Student: I want to learn what makes a binder better against a helix-turn-helix transcriptional regulator from Vibrio. The two starting sequences are these.
Target: MDQNLASTITESETAHFFGYSSSYFSKLFFRHFGRTFNAYVTHARIRQAKRLLAEQRQSKITHIAYCCGFNDVAYFSKVFKKKTGTTPAAYRQSY
Starting binder, 63 residues: MSEEEEEEEIAPLLLGIYVALGPEYFNEALEEVLKKVKSPELRERIKKRFERYVREFIKKRKQ

Here is the predicted structure of the unmutated complex.
Amino acid sequence: MDQNLASTITESETAHFFGYSSSYFSKLFFRHFGRTFNAYVTHARIRQAKRLLAEQRQSKITHIAYCCGFNDVAYFSKVFKKKTGTTPAAYRQSY
Amino acid sequence: MSEEEEEEEIAPLLLGIYVALGPEYFNEALEEVLKKVKSPELRERIKKRFERYVREFIKKRKQ
Repeated sequence: MDQNLASTITESETAHFFGYSSSYFSKLFFRHFGRTFNAYVTHARIRQAKRLLAEQRQSKITHIAYCCGFNDVAYFSKVFKKKTGTTPAAYRQSY
Repeated sequence: MSEEEEEEEIAPLLLGIYVALGPEYFNEALEEVLKKVKSPELRERIKKRFERYVREFIKKRKQ
């Protein structure tokens, strides 16, 4: 499943739990957090990935991706490089 | 904005983050958000309201 789609489903599910429209929840989220729900979740997952790469030096990159909530290691690597400027393997080697 | 408004708006948003990221990573996110809240009493009310929402959400999802 596309990671952005999964976050969008979670946002909508949460909105509906409270009886909110999805657009109301999205607007409220952006007002308080300054970024979209999907962007916030992705940023948090990459931050956790950086922490795990430093702490779990022997774990496979695929394992770390799954621990951070990514379903696809190729997508994880692409997003990680986009957000940090380097691949997960190279990032871990610098620690 | 009023403290009541802040509590009512922030706690639902925290539930969304919790569902997306899970409990293991949530505490760091919670602290990041709540440090912007001025009142310790308001922080505690937001946290308690959020915790109630988590219990209600999990209970509903099991059905």
How does the starting design sit?

Tutor: Everything we discuss, structures and binding outcomes alike, comes from a structure prediction model, not from measurement. In the modelled complex, the binder's helix 1 supplies most of the contacts. Its L13 sits among target F25, L28, F29, H32 and F33; L15 meets T14, F17 and F18; I17 meets F29, F33 and Y40; and A20 rests on F37 and V41. Charged residues sit around these: binder E9 pairs with target R31, E28 with R47 and R51, E32 with R47, and R61 with E13. In helix 3, binder F57 lies against target E13 and F17.

Student: Would you be able to tell me whether L13->Y, E56->Q and F57->G together damage the interface between this binder and the target?

Tutor: Yes, binding is predicted to suffer, by a large margin, so the starting design remains the running best. L13 had five target neighbours, F57 touched E13 and F17, and E56 only grazed F17. With all three changed, the model no longer places the binder reliably, so there are no new contacts to read. Glycine has no side chain to replace the phenylalanine, and tyrosine is bulkier and more polar than leucine; either may contribute, but the step can't separate them.

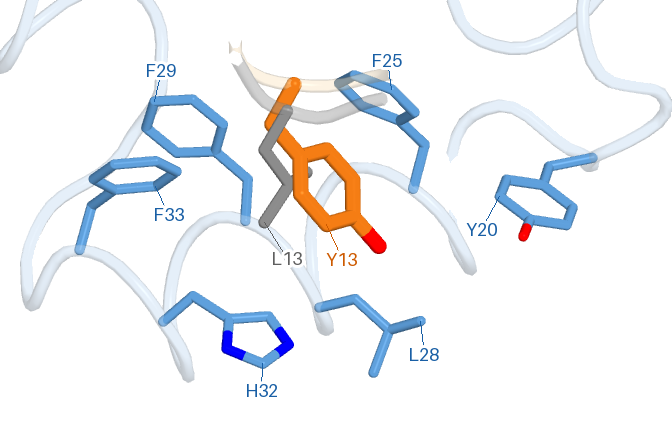
Close-up of L13->Y with target residues Y20, F25, L28, F29, H32 and F33; the old side chain is gray, the new one orange and the target blue. Only one of the repeated predictions is pictured each time, with dashes for its possible hydrogen bonds; the description keeps to bonds found in a majority of the models.

Student: Which direction does binding move with E9->R, Y25->L and E56->K?

Tutor: Nowhere, by prediction; it stays flat, and the running best is unchanged. E9 paired with target R31 and hydrogen-bonded to H32. R9 keeps only L28 and puts like charge near R31. In the loop, Y25 touched Q48 and hydrogen-bonded to the backbone of C67; L25 gives up that bond but touches R45, Q48 and C68. Perhaps the new nonpolar contacts offset the lost polar ones. K56 still just grazes F17.

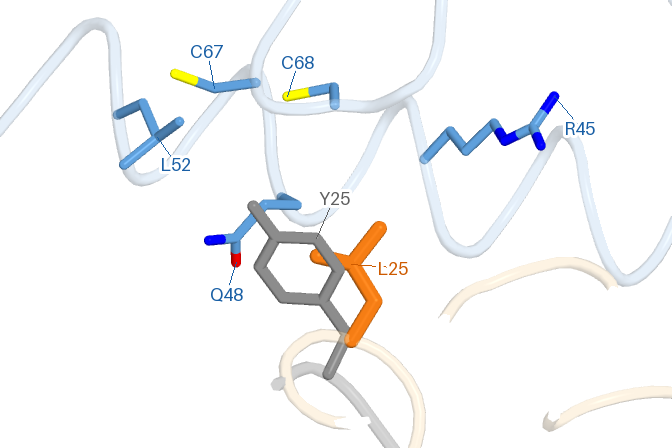
Close-up of Y25->L with target residues R45, Q48, L52, C67 and C68.

Student: Does the set L15->I, A20->D and Y25->R disrupt the binder's association with the target?

Tutor: Yes, association is predicted to be disrupted, and badly; the running best stays. L15 lay against T14, F17 and F18, while A20 touched F37 and V41 and its backbone hydrogen-bonded to R45. Y25 had its contacts with Q48 and C67. None of the three replacements has a position the model trusts. A likely contributor is D20, which would set a charge beside nonpolar F37 and V41, though the other two substitutions can't be cleared.

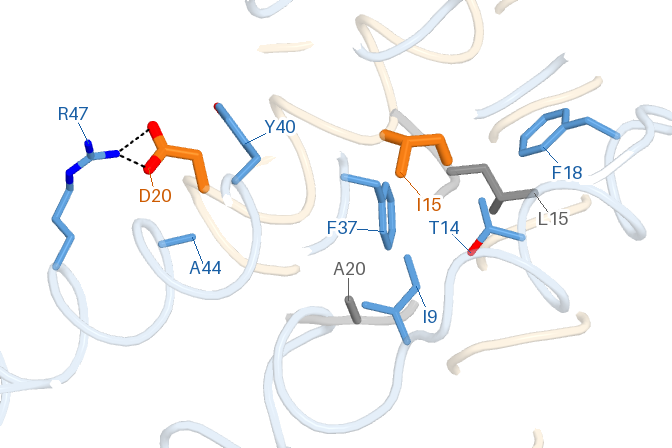
Close-up of L15->I and A20->D with target residues I9, T14, F18, F37, Y40, A44 and R47.

Student: Say we engineered E8->R, L13->H and F57->I into the binder. Gain, loss, or no real change in binding?

Tutor: A loss, and a large one, according to the model. The running best is kept. E8 merely brushed target Y20, so it had little to lose; L13 and F57 held the contacts described earlier. Again the model gives no dependable placement. Histidine is more polar than leucine, which may suit the mostly nonpolar surroundings of position 13 poorly, but F57 changed too.

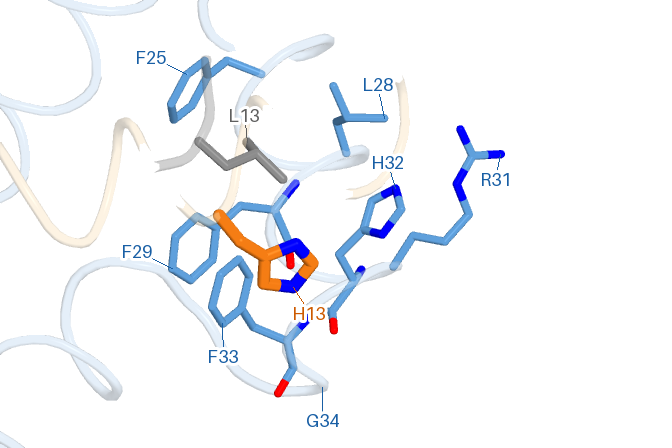
Close-up of L13->H, the variant laid onto the earlier design's pose, with target residues F25, L28, F29, R31, H32, F33 and G34.

Student: Does the P12->E, L13->D variant enhance binding of the binder to the target?

Tutor: No, it is predicted to reduce binding, plainly though not drastically, so it isn't carried forward. P12 touched target F18 and Y20; E12 keeps both and adds a hydrogen bond to Y20. D13 still reaches L28, F29 and F33 but loses F25 and H32. The probable cost is a short, charged side chain where leucine filled nonpolar surroundings, although the pair was only tested together.

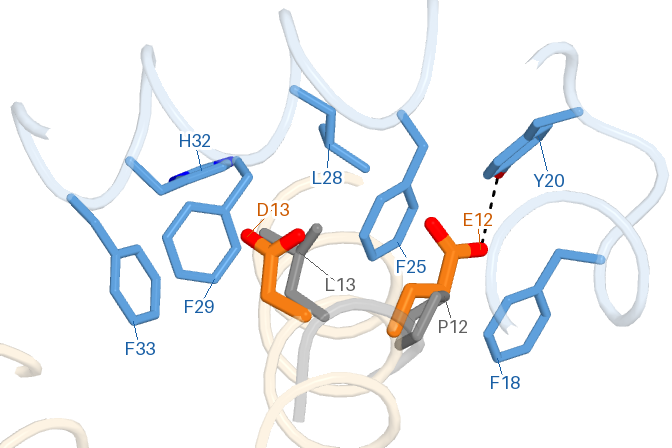
Close-up of L13->D and P12->E with target residues F18, Y20, F25, L28, F29, H32 and F33.

Student: Would you be able to tell me whether E9->Y with E56->R damages the interface?

Tutor: Yes, binding is expected to suffer, and the running best stands. Y9 retains L28 but loses H32 and the salt bridge to target R31, since tyrosine carries no negative charge. R56 grazes F17 just as E56 did. Losing that salt bridge can't be the whole story: E9->R lost it too, in a step that came out flat alongside other substitutions.

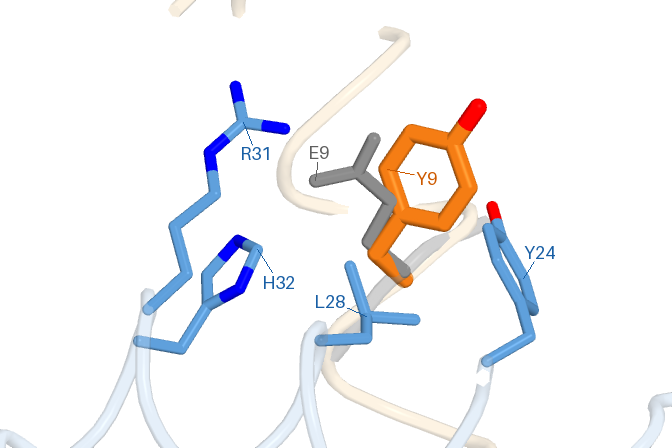
Close-up of E9->Y with target residues Y24, L28, R31 and H32.

Student: Which direction does binding move with P12->Q, Y25->N and K60->W?

Tutor: Upward, by prediction, and this variant becomes the running best. Q12 keeps P12's contacts with F18 and Y20 and adds a hydrogen bond to Y20. N25 preserves what Y25 had: contact with Q48 and a hydrogen bond to the backbone of C67. On helix 3, K60 touched only F17, whereas W60 reaches E13, H16 and F17, and neighbouring E56 now rests on F17 as well. The broad aromatic side chain plausibly helps beside F17, but the gain belongs to the trio.

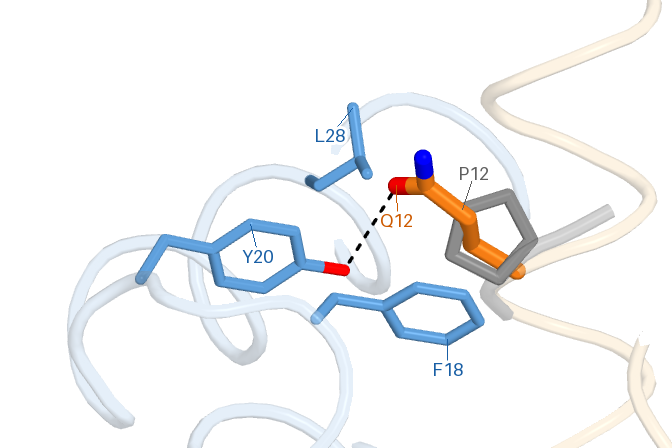
Close-up of P12->Q with target residues F18, Y20 and L28.

Student: Does adding E8->R and A29->V disrupt the binder's association with the target?

Tutor: No, association is predicted to be promoted, and this variant is the new running best. R8 does little more than brush Y20. In helix 2, A29 scarcely reached target Y40, while V29 makes proper contact with it. A larger nonpolar side chain against that tyrosine is a reasonable explanation, though E8->R came along and might share in the gain.

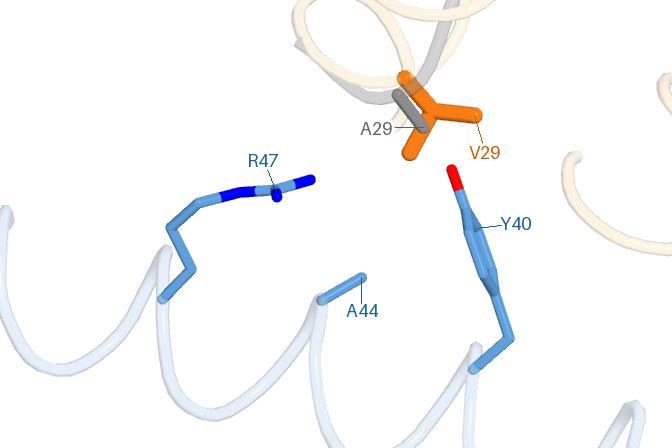
Close-up of A29->V with target residues Y40, A44 and R47.

Student: Say we engineered I17->L and E56->Q into the binder. Gain, loss, or no real change?

Tutor: No real change is predicted, so the running best stays. I17 touches F29, F33 and Y40; L17 keeps them all and adds F37. Q56 stays against F17. Isoleucine and leucine are alike in size and polarity, which may be why the swap matters so little.

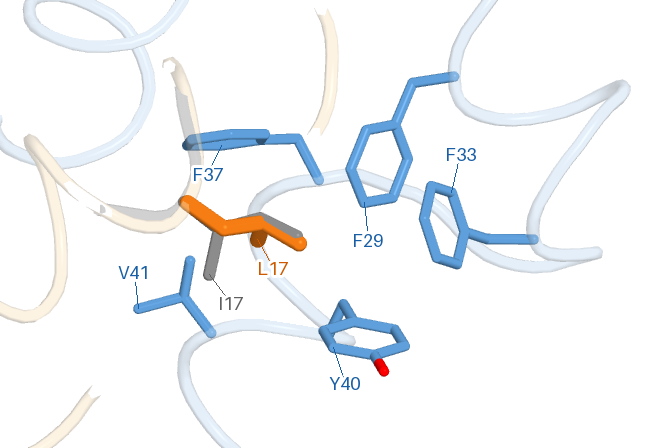
Close-up of I17->L with target residues F29, F33, F37, Y40 and V41.

Student: Does the E6->L, I17->L variant enhance binding?

Tutor: No, binding is predicted to be essentially unaltered, and the running best is retained. E6 had no lasting target contact, and L6 only skims H32. L17 again gains F37 while keeping its other neighbours. Elsewhere, N25 loses its hydrogen bond to Q48. One extra contact at the edge seems to count for little.

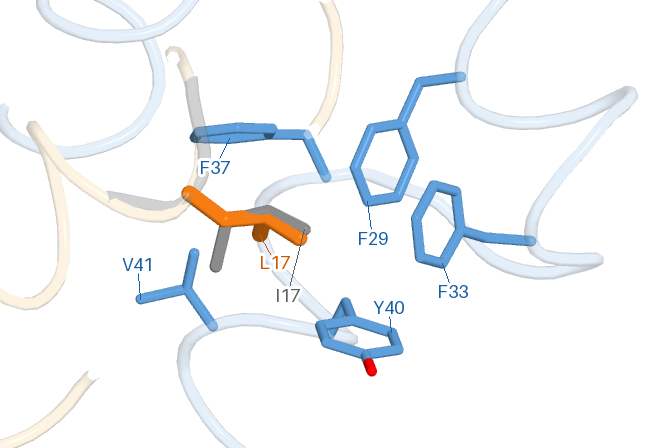
Close-up of I17->L, from the variant that also carries E6->L, with target residues F29, F33, F37, Y40 and V41.

Student: Would you be able to tell me whether L13->E, A20->L and N25->Y damage the interface?

Tutor: Yes, binding is predicted to suffer heavily; the running best doesn't move. The contacts alone don't explain it. E13 keeps all five neighbours of L13 and even hydrogen-bonds to the backbone of F29. L20 still touches F37 and V41, adding S7 and T10, but the backbone hydrogen bond to R45 is gone. Y25 touches Q48 without N25's hydrogen bonds. One inference is that a charge at position 13 is costly among nonpolar residues, even with its contacts intact.

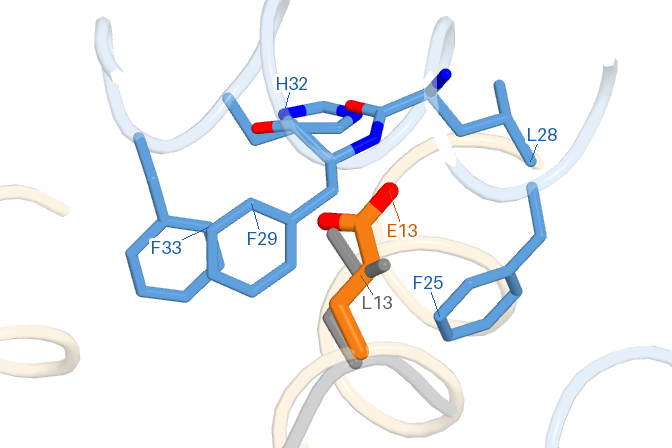
Close-up of L13->E with target residues F25, L28, F29, H32 and F33.

Student: Which direction does binding move with A20->G, V29->L and E56->Q?

Tutor: Downward, by prediction, so the running best holds. G20 keeps the backbone hydrogen bond to R45 but loses F37 and V41, as expected without a side chain. L29 just skims Y40, A44 and R47, where V29 sat firmly on Y40. Q56 remains on F17, as it did in the flat step with I17->L, so suspicion falls on positions 20 and 29, without separating them.

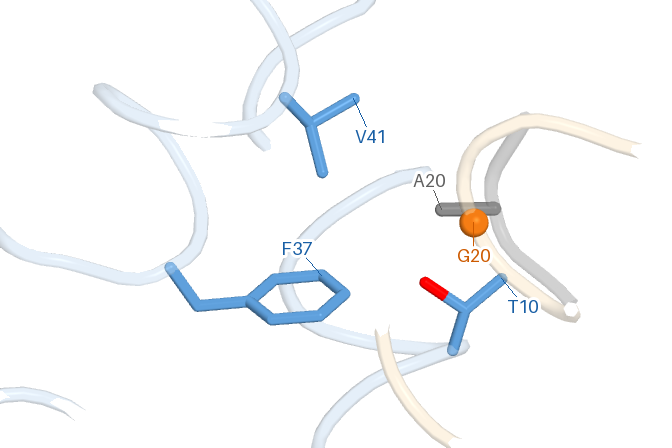
Close-up of A20->G with target residues T10, F37 and V41.

Student: Does the set Q12->A, I17->L and V19->A disrupt association?

Tutor: No, association is predicted to be unaffected, and the running best stays. A12 keeps F18 but loses Y20 and its hydrogen bond. L17 touches F29, F37 and Y40, this time without F33. A19 only skims T10 and T14, where V19 sat against T10. These losses appear tolerable, perhaps because the substitutions leave nonpolar side chains at all three positions.

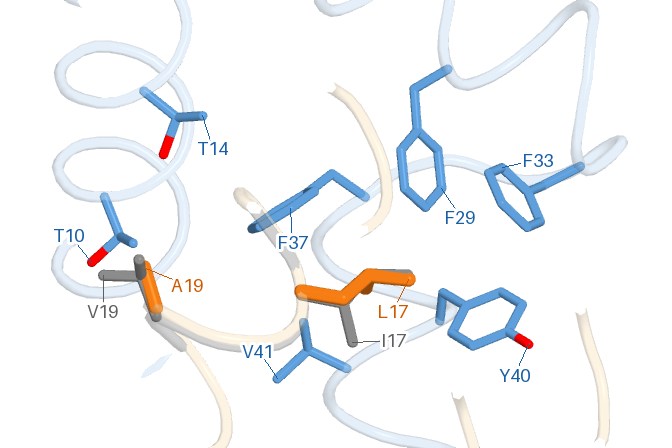
Close-up of I17->L and V19->A with target residues T10, T14, F29, F33, F37, Y40 and V41.

Student: Say we engineered L15->Q and E28->K into the binder. Gain, loss, or no real change?

Tutor: A large loss is predicted, and the running best is kept. L15 touched T14, F17 and F18; Q15 keeps only F18. E28 formed salt bridges with target R47 and R51, while K28 sets like charge near R47. M1, L21 and N25 lose contacts too. The reversed charge is a likely problem, as is a polar side chain facing two phenylalanines, but their shares are unknown.

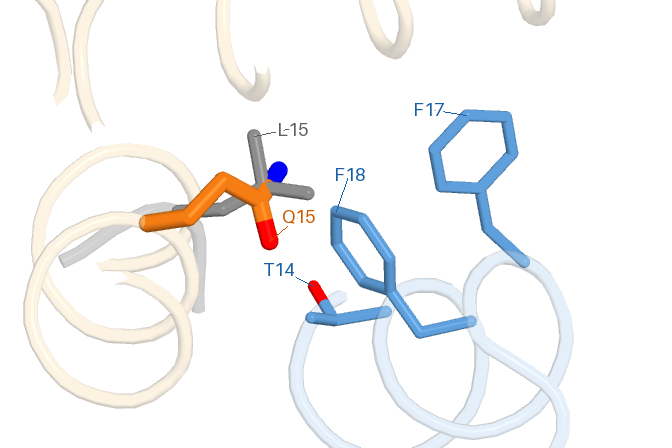
Close-up of L15->Q with target residues T14, F17 and F18.

Student: Does the I17->M, L21->P, N25->Y variant enhance binding?

Tutor: No, it is predicted to reduce binding severely, so the running best remains. L21 lay against A44 and R45, I17 against F29, F33 and Y40, and N25 hydrogen-bonded to Q48 and the backbone of C67. The model finds no reliable placement for the variant. Proline tends to disrupt helices, and position 21 lies in helix 1, so it is a fair suspect, not a proven one.

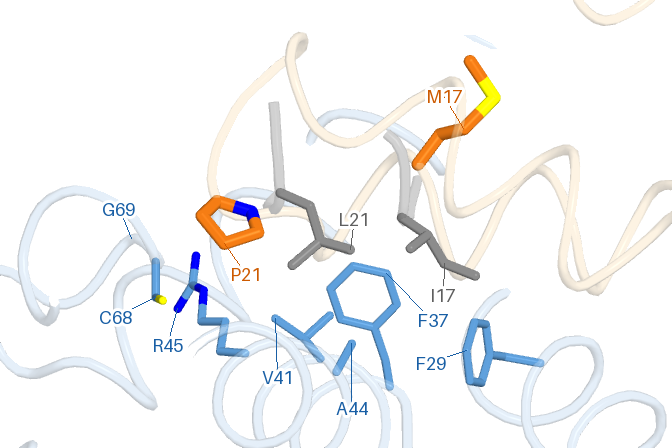
Close-up of I17->M and L21->P, the variant laid onto the earlier design's pose, with target residues F29, F37, V41, A44, R45, C68 and G69.

Student: Would you be able to tell me whether I17->L with E31->R damages the interface?

Tutor: No, binding is predicted to hold, and the running best is unchanged. L17 once more keeps its neighbours and adds F37. E31 had no steady target contact; R31 of the binder now puts like charge near target R51, apparently without much cost.

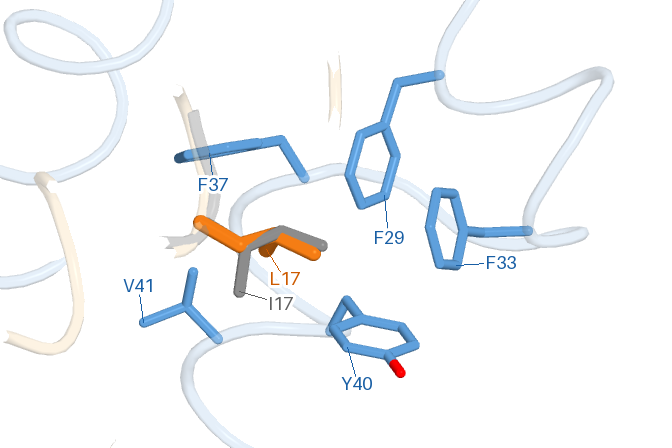
Close-up of I17->L, from the variant that also carries E31->R, with target residues F29, F33, F37, Y40 and V41.

Student: Which direction does binding move with N27->K and E56->Q?

Tutor: Nowhere, by prediction; it stays flat, and the running best stands. Neither N27 nor K27 steadily contacts the target, and Q56 rests on F17 as E56 did. With those contacts preserved, a flat result is unsurprising.

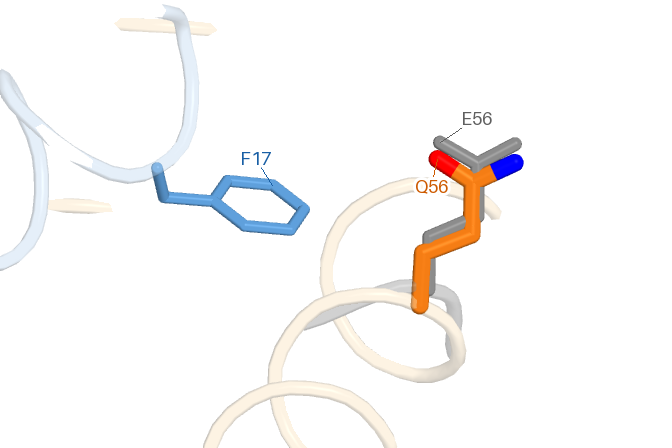
Close-up of E56->Q with target residue F17.

Student: Which design comes out on top overall?

Tutor: The one carrying P12->Q, Y25->N, K60->W, E8->R and A29->V, predicted to bind better than the start. Whether it really binds is unknown.
Final binder: MSEEEEEREIAQLLLGIYVALGPENFNEVLEEVLKKVKSPELRERIKKRFERYVREFIKWRKQ

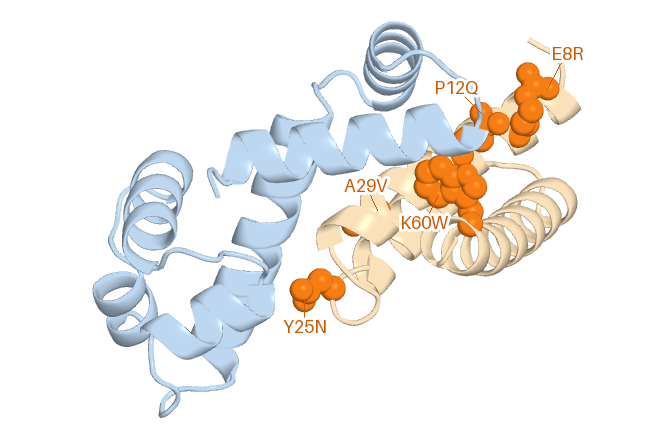
The whole final complex, with the target pale blue, the binder pale orange and the side chains that differ from the start shown as orange spheres.

Student: So what does this target want from a binder?

Tutor: The predictions favor a nonpolar face on helix 1. Keep leucine at 13: tyrosine, histidine, aspartate and glutamate all appeared in losing steps, though never alone. Keep leucine at 15 too, since isoleucine and glutamine both came with large losses, again in company. Position 17 accepts isoleucine or leucine. Position 20 favors alanine; glycine, leucine and aspartate all sat in losing combinations. Avoid proline at 21.

Around that face, favor acids at 28 and 32, opposite target R47 and R51; reversing 28 accompanied a large loss, while 32 was never varied. Glutamate at 9 suits target R31, but the evidence is mixed. On helix 3, keep phenylalanine at 57, with tryptophan at 60 as a promising partner beside target F17. Valine at 29 looks useful against Y40. Positions 12 and 56 tolerate several side chains. At 25, asparagine belongs to the best design, but the starting tyrosine made similar contacts, so its own contribution remains open.